The starting design was an antibody Fv that lay across two neighbouring surfaces of a bacterial DUF4406 domain-containing protein. Its heavy chain (HC) mainly met an extended loop, while its light chain (LC) covered a helical patch and nearby strands.

Target sequence: MKVYIAGKITGNPDYKRQFLDAERYLKSQGHITMNPAVLPAGFEHHEYMTICFAMINVCDAVYFLHNWTVSIGARMEFDHAKSIEKILIFQVVERLESPLPSHMYDNPVFLEVGMNAES

Starting Fv: VH: QVQLQQSGAEVKKPGESLKISCEASGYSVTSFLIGWVRQMPGKGLEWMGIISVGDSVTRYSPPFQGQVTITADRSITTAYLEWSSLKASDTAMYYCARVLLPGGMALFIPWGQGTLVTVSS VL: DIQMTQSPDSLAVSLGERATINCESSQTLSNSDGTINFLAWYQQKPGQPPKLLISWASVRISGVPDRFSGSGSGTSFTLTISSLQAEDVAVYYCQQGDEKPVTFGQGTRLEIK

The predicted pose of the binder on its target:
Amino acid sequence: MKVYIAGKITGNPDYKRQFLDAERYLKSQGHITMNPAVLPAGFEHHEYMTICFAMINVCDAVYFLHNWTVSIGARMEFDHAKSIEKILIFQVVERLESPLPSHMYDNPVFLEVGMNAES
Amino acid sequence: QVQLQQSGAEVKKPGESLKISCEASGYSVTSFLIGWVRQMPGKGLEWMGIISVGDSVTRYSPPFQGQVTITADRSITTAYLEWSSLKASDTAMYYCARVLLPGGMALFIPWGQGTLVTVSS
Amino acid sequence: DIQMTQSPDSLAVSLGERATINCESSQTLSNSDGTINFLAWYQQKPGQPPKLLISWASVRISGVPDRFSGSGSGTSFTLTISSLQAEDVAVYYCQQGDEKPVTFGQGTRLEIK
């Protein structure tokens, strides 16, 4: 599948590594990745959202990093992807108390939900 | 795919101890969240508690705190639910389920087949 | 603790007709901008364990038929089955996933009229 990566960029000093680890994982599973973390700095938020929505539109699925719900951009991407019936894949944390350790990206647990997901 | 296999049905008397199991199989994982859910005859679902199998961090729903013990054995990816002294009111179906926390929302998928516990004199 | 109340307790619906099940929470399950609702729906067929149908109030789990839909926000949520099938006879539960302890609604029994 063609898979867009969504997650917290603004205010996340570790975002480049987190998005790259997700990209590496998704490629290892035979997917083509769309990684917005490679976009150049210096644009306005609404300009990034225009670009990122276009990226989502050409992908089959959106892969959400574990802390996506605290990102305004990722929540907008969630609403958009849902409204155009993309496959939604969620990176899952199986811990009660801690942020995701970096090594969790090597063997991610995920929940696949989507209106068009089928065998 | 993760599958959950629970131990078989139990018929017990009041005052007896009991330990039922929930074994996870499928993928090897370093951390695994198992929740326990009670369903009394003809009643709804009640969340009892949750354990991280990897580090045995455990949390109980308040009505069940001190009433049951949830434990795990990481080496065989198994969670346990234990009573030290059963009561007739413990008669119920007991489910385990894998708990996923996508974006912090607790979701139960998949579920074990259930263990029927009958406590009567 | 968040109390979850379903209505009705039971209903009977003719094959091919719409079934509607309501769920009310004692406090909001929405995040601050209303984009995320921490509410799930489960189906429990006779003699079977529960099965997750819908997460975040409106997102179907893979493999769930599209006749199942969820809606709502804040404290009021709805599960709709647009064209009832015989295999949909079950008890349906809502569940809040916003805070611990996790709580379920009391269940709604759906039967064929």

All structures and binding outcomes here came from computation, and none was measured. Numbering runs sequentially along each chain, and residues without an HC or LC prefix belong to the target.

HC L33, HC I50 and HC V57 gathered around L96 in the target loop, flanked by a hydrogen bond from HC S31 to the E94 backbone and a salt bridge from HC R59 to E97. On the helical side, LC D33 paired with R75, LC I36 rested against W68, T69 and R75, and LC W56 lay on W68 and F90. This design served as the initial reference, the best design so far, from which a mutant was made and against which it was judged.

The mutant HC L33->F + HC L107->P + LC T35->I + LC S55->G was predicted to bind far more weakly. HC L33 had fitted against E94, R95 and L96, and LC T35 against D79, while the other two positions only grazed L111 and V113. The mutant could not be placed reliably on the target. A bulky ring may have crowded the target loop, or proline and glycine may have altered the binder's backbone, but no single cause could be isolated.

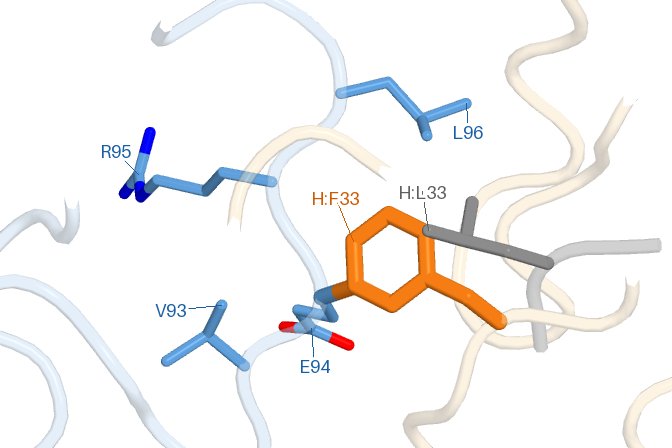
HC L33->F beside target V93, E94, R95 and L96, with the old side chain in gray, the new one in orange and target residues in blue. These views use one predicted model apiece and draw its polar contacts as dashes; the text goes by what most predictions agree on, which may be fewer bonds.

LC I36->F + LC V59->I was also predicted to bind much worse. Both substitutions enlarged side chains already in contact, LC I36 with the patch around W68 and LC V59 with V113. No trustworthy pose emerged, so a shortage of room at either site remained only an inference.

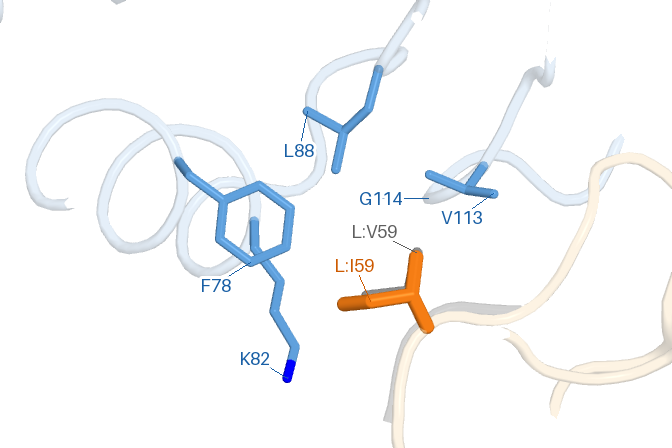
LC V59->I among target F78, K82, L88, V113 and G114.

For HC F32->I + HC G103->N, predicted binding was far weaker. HC F32 had merely brushed E94, and HC G103 had skirted H66, W68 and T69. Such light contacts did not explain the loss, and the mutant's placement was uncertain. Either residue may have helped shape its own loop, since aromatic rings often brace loops and glycine permits unusual turns.

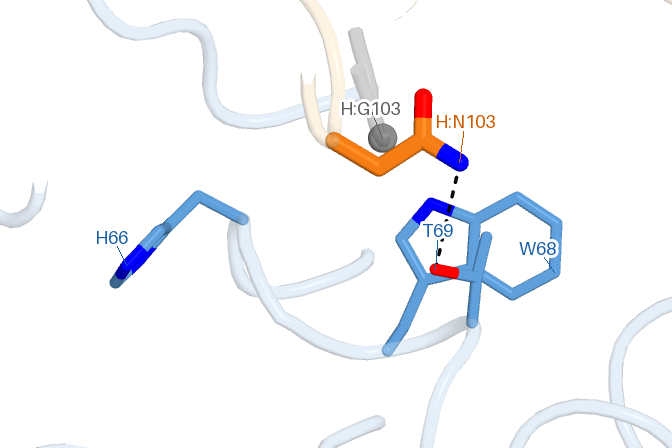
HC G103->N near target H66, W68 and T69.

HC R59->Y + LC N31->Y was predicted to bind far worse than the reference. Tyrosine could not reproduce the salt bridge from HC R59 to E97, and it added bulk where LC N31 had just reached R75. Either change could have contributed, and there was no dependable pose to distinguish them.

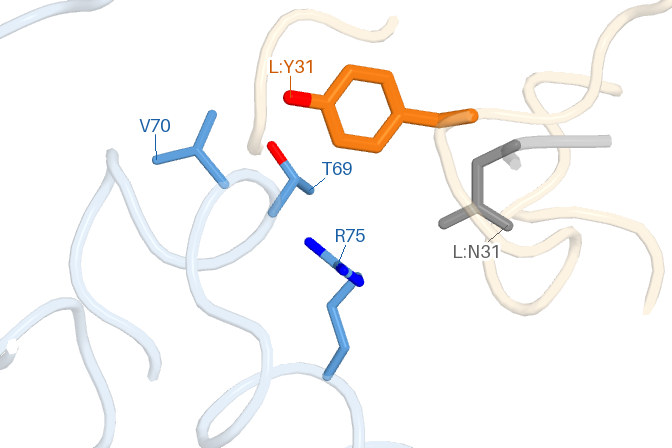
LC N31->Y with target T69, V70 and R75.

Combining HC L33->F + HC G103->K + LC S58->D + LC V59->I gave much weaker predicted binding. Larger side chains replaced those packed against the E94 to L96 stretch and V113, while charges appeared near W68 and K82. The complex was too uncertain to interpret, and a loss for the group did not show that every member was harmful.

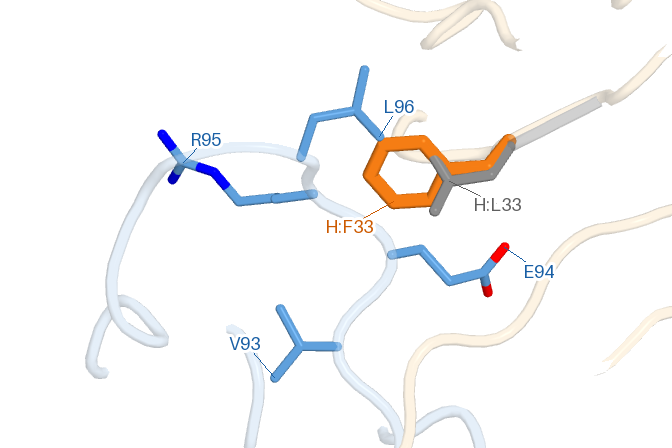
HC L33->F, laid onto the reference pose, beside target V93, E94, R95 and L96.

The single substitution HC V57->L was predicted to bind more weakly. Valine had sat against L96 and E97, whereas the leucine mutant had no reliable placement. Both side chains are hydrophobic, so the result suggested a preference for valine's shorter, beta-branched shape.

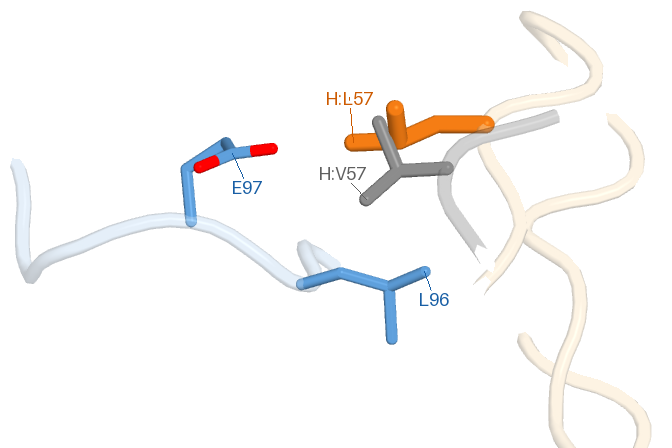
HC V57->L next to target L96 and E97.

With LC T35->L, the Fv was predicted to bind more tightly. Threonine had packed only against D79, but leucine spanned R75, M76 and D79, and nearby LC D33 now also packed against R75. Leucine probably suited this helix because methionine and the carbon stems of charged residues offer a nonpolar surface. This mutant became the reference.

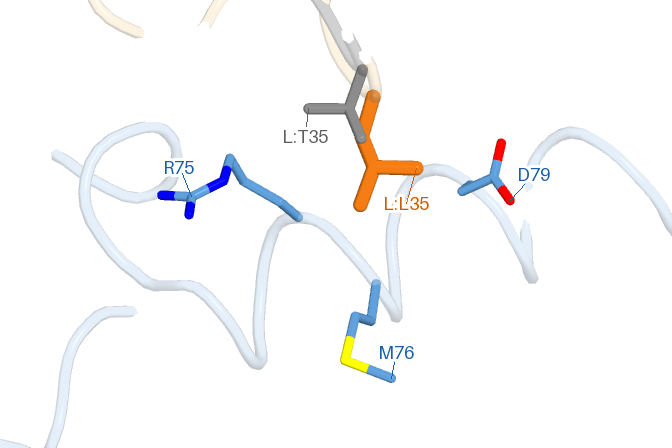
LC T35->L alongside target R75, M76 and D79.

HC I51->N + HC L101->V + HC G103->Y + LC W56->K was predicted to bind far more weakly. In the new reference, LC W56 lay against W68, F78 and F90, and the HC G103 backbone formed hydrogen bonds with H66 and T69. The other two positions made only marginal contact. The mutant lacked a credible pose, plausibly because lysine matched the aromatic patch poorly or tyrosine obstructed the close approach that glycine allowed.

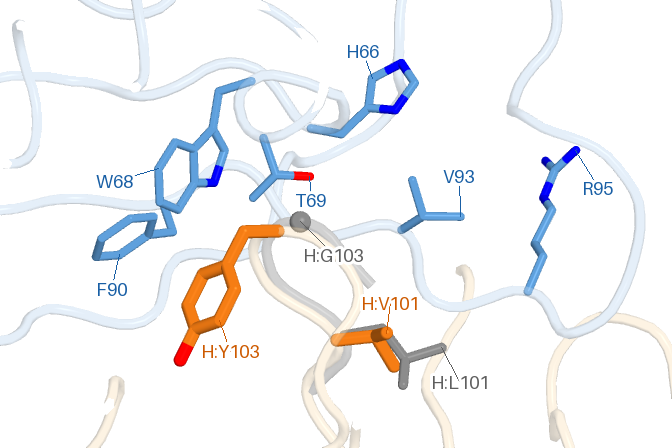
HC G103->Y + HC L101->V, laid onto the reference pose, with target H66, W68, T69, F90, V93 and R95.

HC S31->N left predicted binding about the same. Asparagine made a hydrogen bond to the E94 backbone just as serine had, so either small polar side chain appeared to serve. The reference was kept.

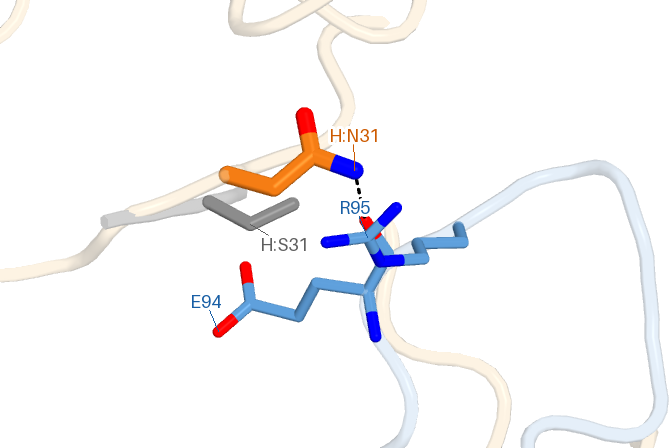
HC S31->N beside target E94 and R95.

The pair HC S28->N + LC F38->Y was predicted to bind better. The contacts offered little explanation: HC N28 gave up serine's hydrogen bond to N107, and HC G103 lost its bond to T69. LC Y38 only brushed T69, where phenylalanine had made no lasting contact. Both substitutions entered the reference, with their separate effects unknown.

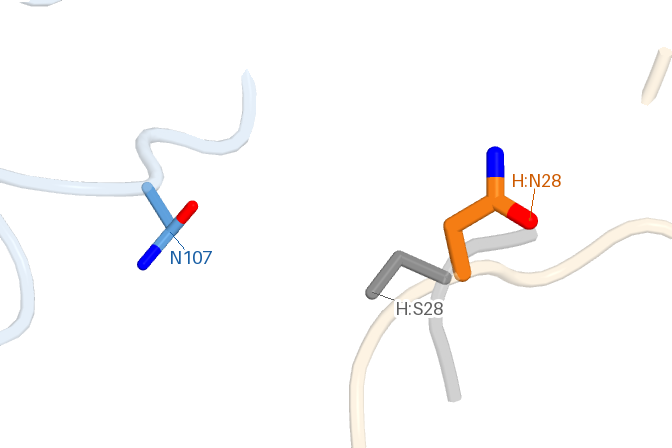
HC S28->N and target N107.

Predicted binding became much worse with HC R98->S + HC L101->I + HC I109->L + LC L35->E. The first substitution removed a salt bridge to E94, and the last exchanged a well-packed leucine for a negative charge near D79. These seemed likelier causes than the two conservative changes at lightly touching positions, although no reliable pose was available to check this.

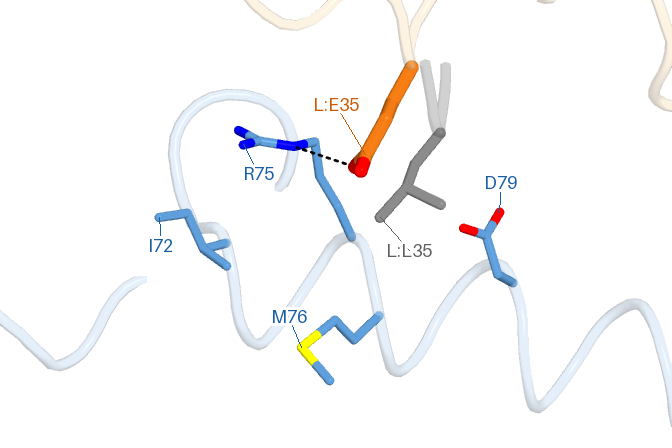
LC L35->E among target I72, R75, M76 and D79.

HC S31->N + HC S52->E + HC P102->A + LC S58->D was predicted to bind more tightly. Where serine had hardly reached the target loop, HC E52 packed against R95 and L96, formed a salt bridge with R95 and accepted a hydrogen bond from the L96 backbone. LC D58 likewise turned a glancing contact with K82 into a salt bridge, and HC N31 preserved the bond to E94.

HC A102 lost proline's packing on F90, but neighbouring HC L101 gained packing and a backbone-to-backbone hydrogen bond with V93, perhaps because the loop could settle differently. Some packing on L111 and V113 also disappeared. The new charge pairs offered a plausible reason for the net gain, though neither was tested alone. All four substitutions were carried forward.

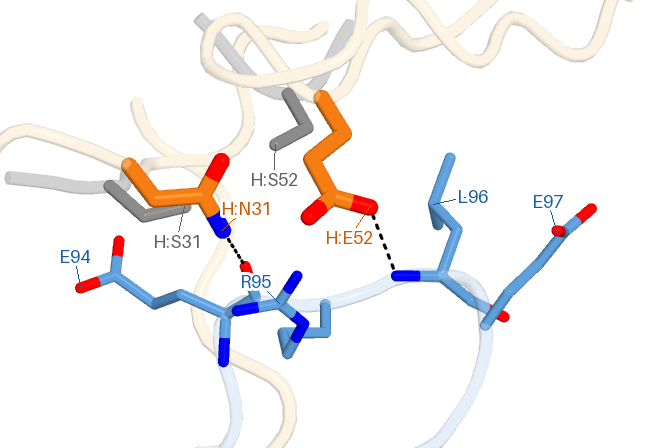
HC S52->E + HC S31->N along target E94, R95, L96 and E97.

The mutant HC V29->S + HC I109->F was predicted to bind about as well as the reference. HC position 29 made no persistent contact with either side chain, while HC F109 gained packing on L111. The added contact brought no evident net benefit, and the pair was not retained.

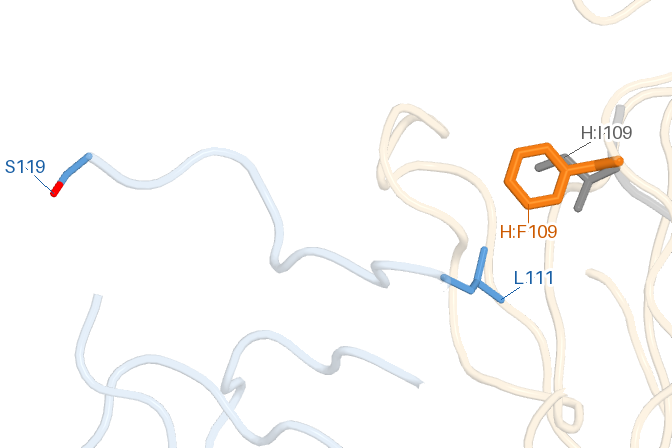
HC I109->F near target L111 and S119.

LC N31->S made essentially no difference to predicted binding. A faint contact with R75 vanished, and elsewhere LC S62 gained a hydrogen bond to the G114 backbone while HC L100 lost packing on E94. The asparagine thus appeared to contribute little, and the reference stood.

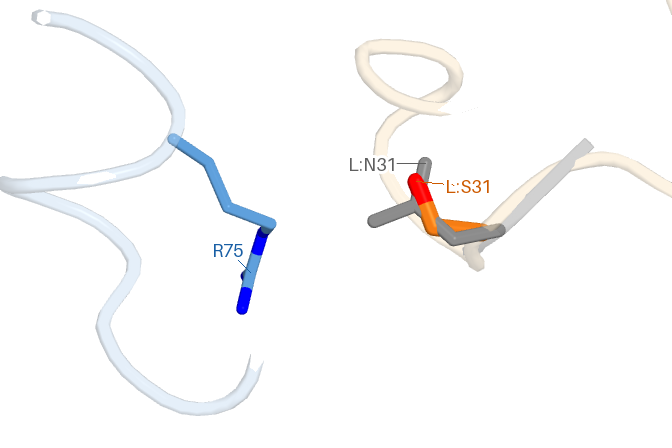
LC N31->S beside target R75.

HC E52->S + LC N31->D + LC Y38->F + LC D58->S was predicted to bind far worse. HC S52 still touched L96 but lost the backbone hydrogen bond and the R95 salt bridge, and LC S58 held K82 by a hydrogen bond in place of a charge pair. LC F38 no longer reached T69, and LC I36 stopped packing on it. LC D31 did gain a salt bridge to R75, while the packing of LC D33 moved from R75 to I72. That new bridge apparently could not compensate for undoing three earlier substitutions.

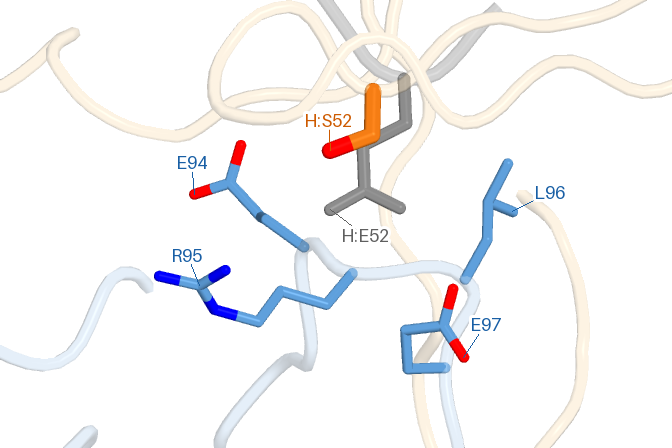
HC E52->S with target E94, R95, L96 and E97.

The best design therefore carried HC S28->N + HC S31->N + HC S52->E + HC P102->A + LC T35->L + LC F38->Y + LC S58->D. It was predicted to bind far more tightly than the starting Fv, with moderate confidence in the modelled interface.

Final Fv: VH: QVQLQQSGAEVKKPGESLKISCEASGYNVTNFLIGWVRQMPGKGLEWMGIIEVGDSVTRYSPPFQGQVTITADRSITTAYLEWSSLKASDTAMYYCARVLLAGGMALFIPWGQGTLVTVSS VL: DIQMTQSPDSLAVSLGERATINCESSQTLSNSDGLINYLAWYQQKPGQPPKLLISWADVRISGVPDRFSGSGSGTSFTLTISSLQAEDVAVYYCQQGDEKPVTFGQGTRLEIK

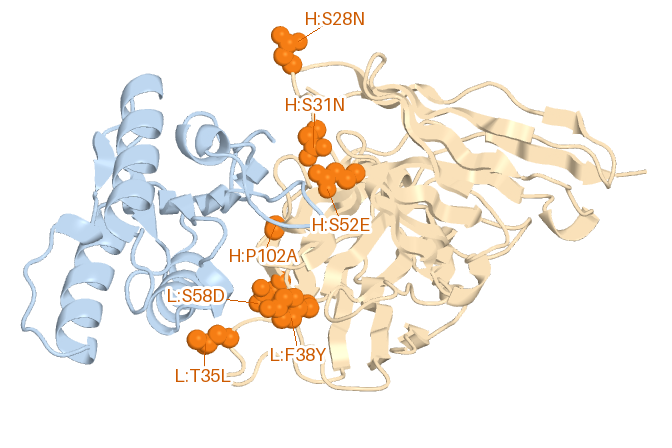
The whole final complex, with the target in pale blue, the binder in pale orange and side chains that differ from the start as orange spheres.

Overall, the predictions favored a binder that combined fitted hydrophobic packing with complementary charges. Along the target loop, this meant aliphatic side chains at HC 33, HC 50 and HC 57 around L96, glutamate at HC 52 for R95, and arginine at HC 98 for E94. Serine or asparagine served at HC 31, and the HC L101 backbone paired with V93. On the helical side, they favored leucine at LC 35, the only gain traced to a single substitution, together with isoleucine at LC 36, tryptophan at LC 56 against the aromatic patch, and aspartates at LC 33 and LC 58 facing R75 and K82.

The predictions argued against leucine at HC 57. With less certainty, because these changes came in groups, they also disfavored enlarging HC L33, LC I36 or LC V59, replacing HC G103, putting a charge at LC 35 or LC 56, and removing the binder's charged partners for E94, R95, E97 or K82.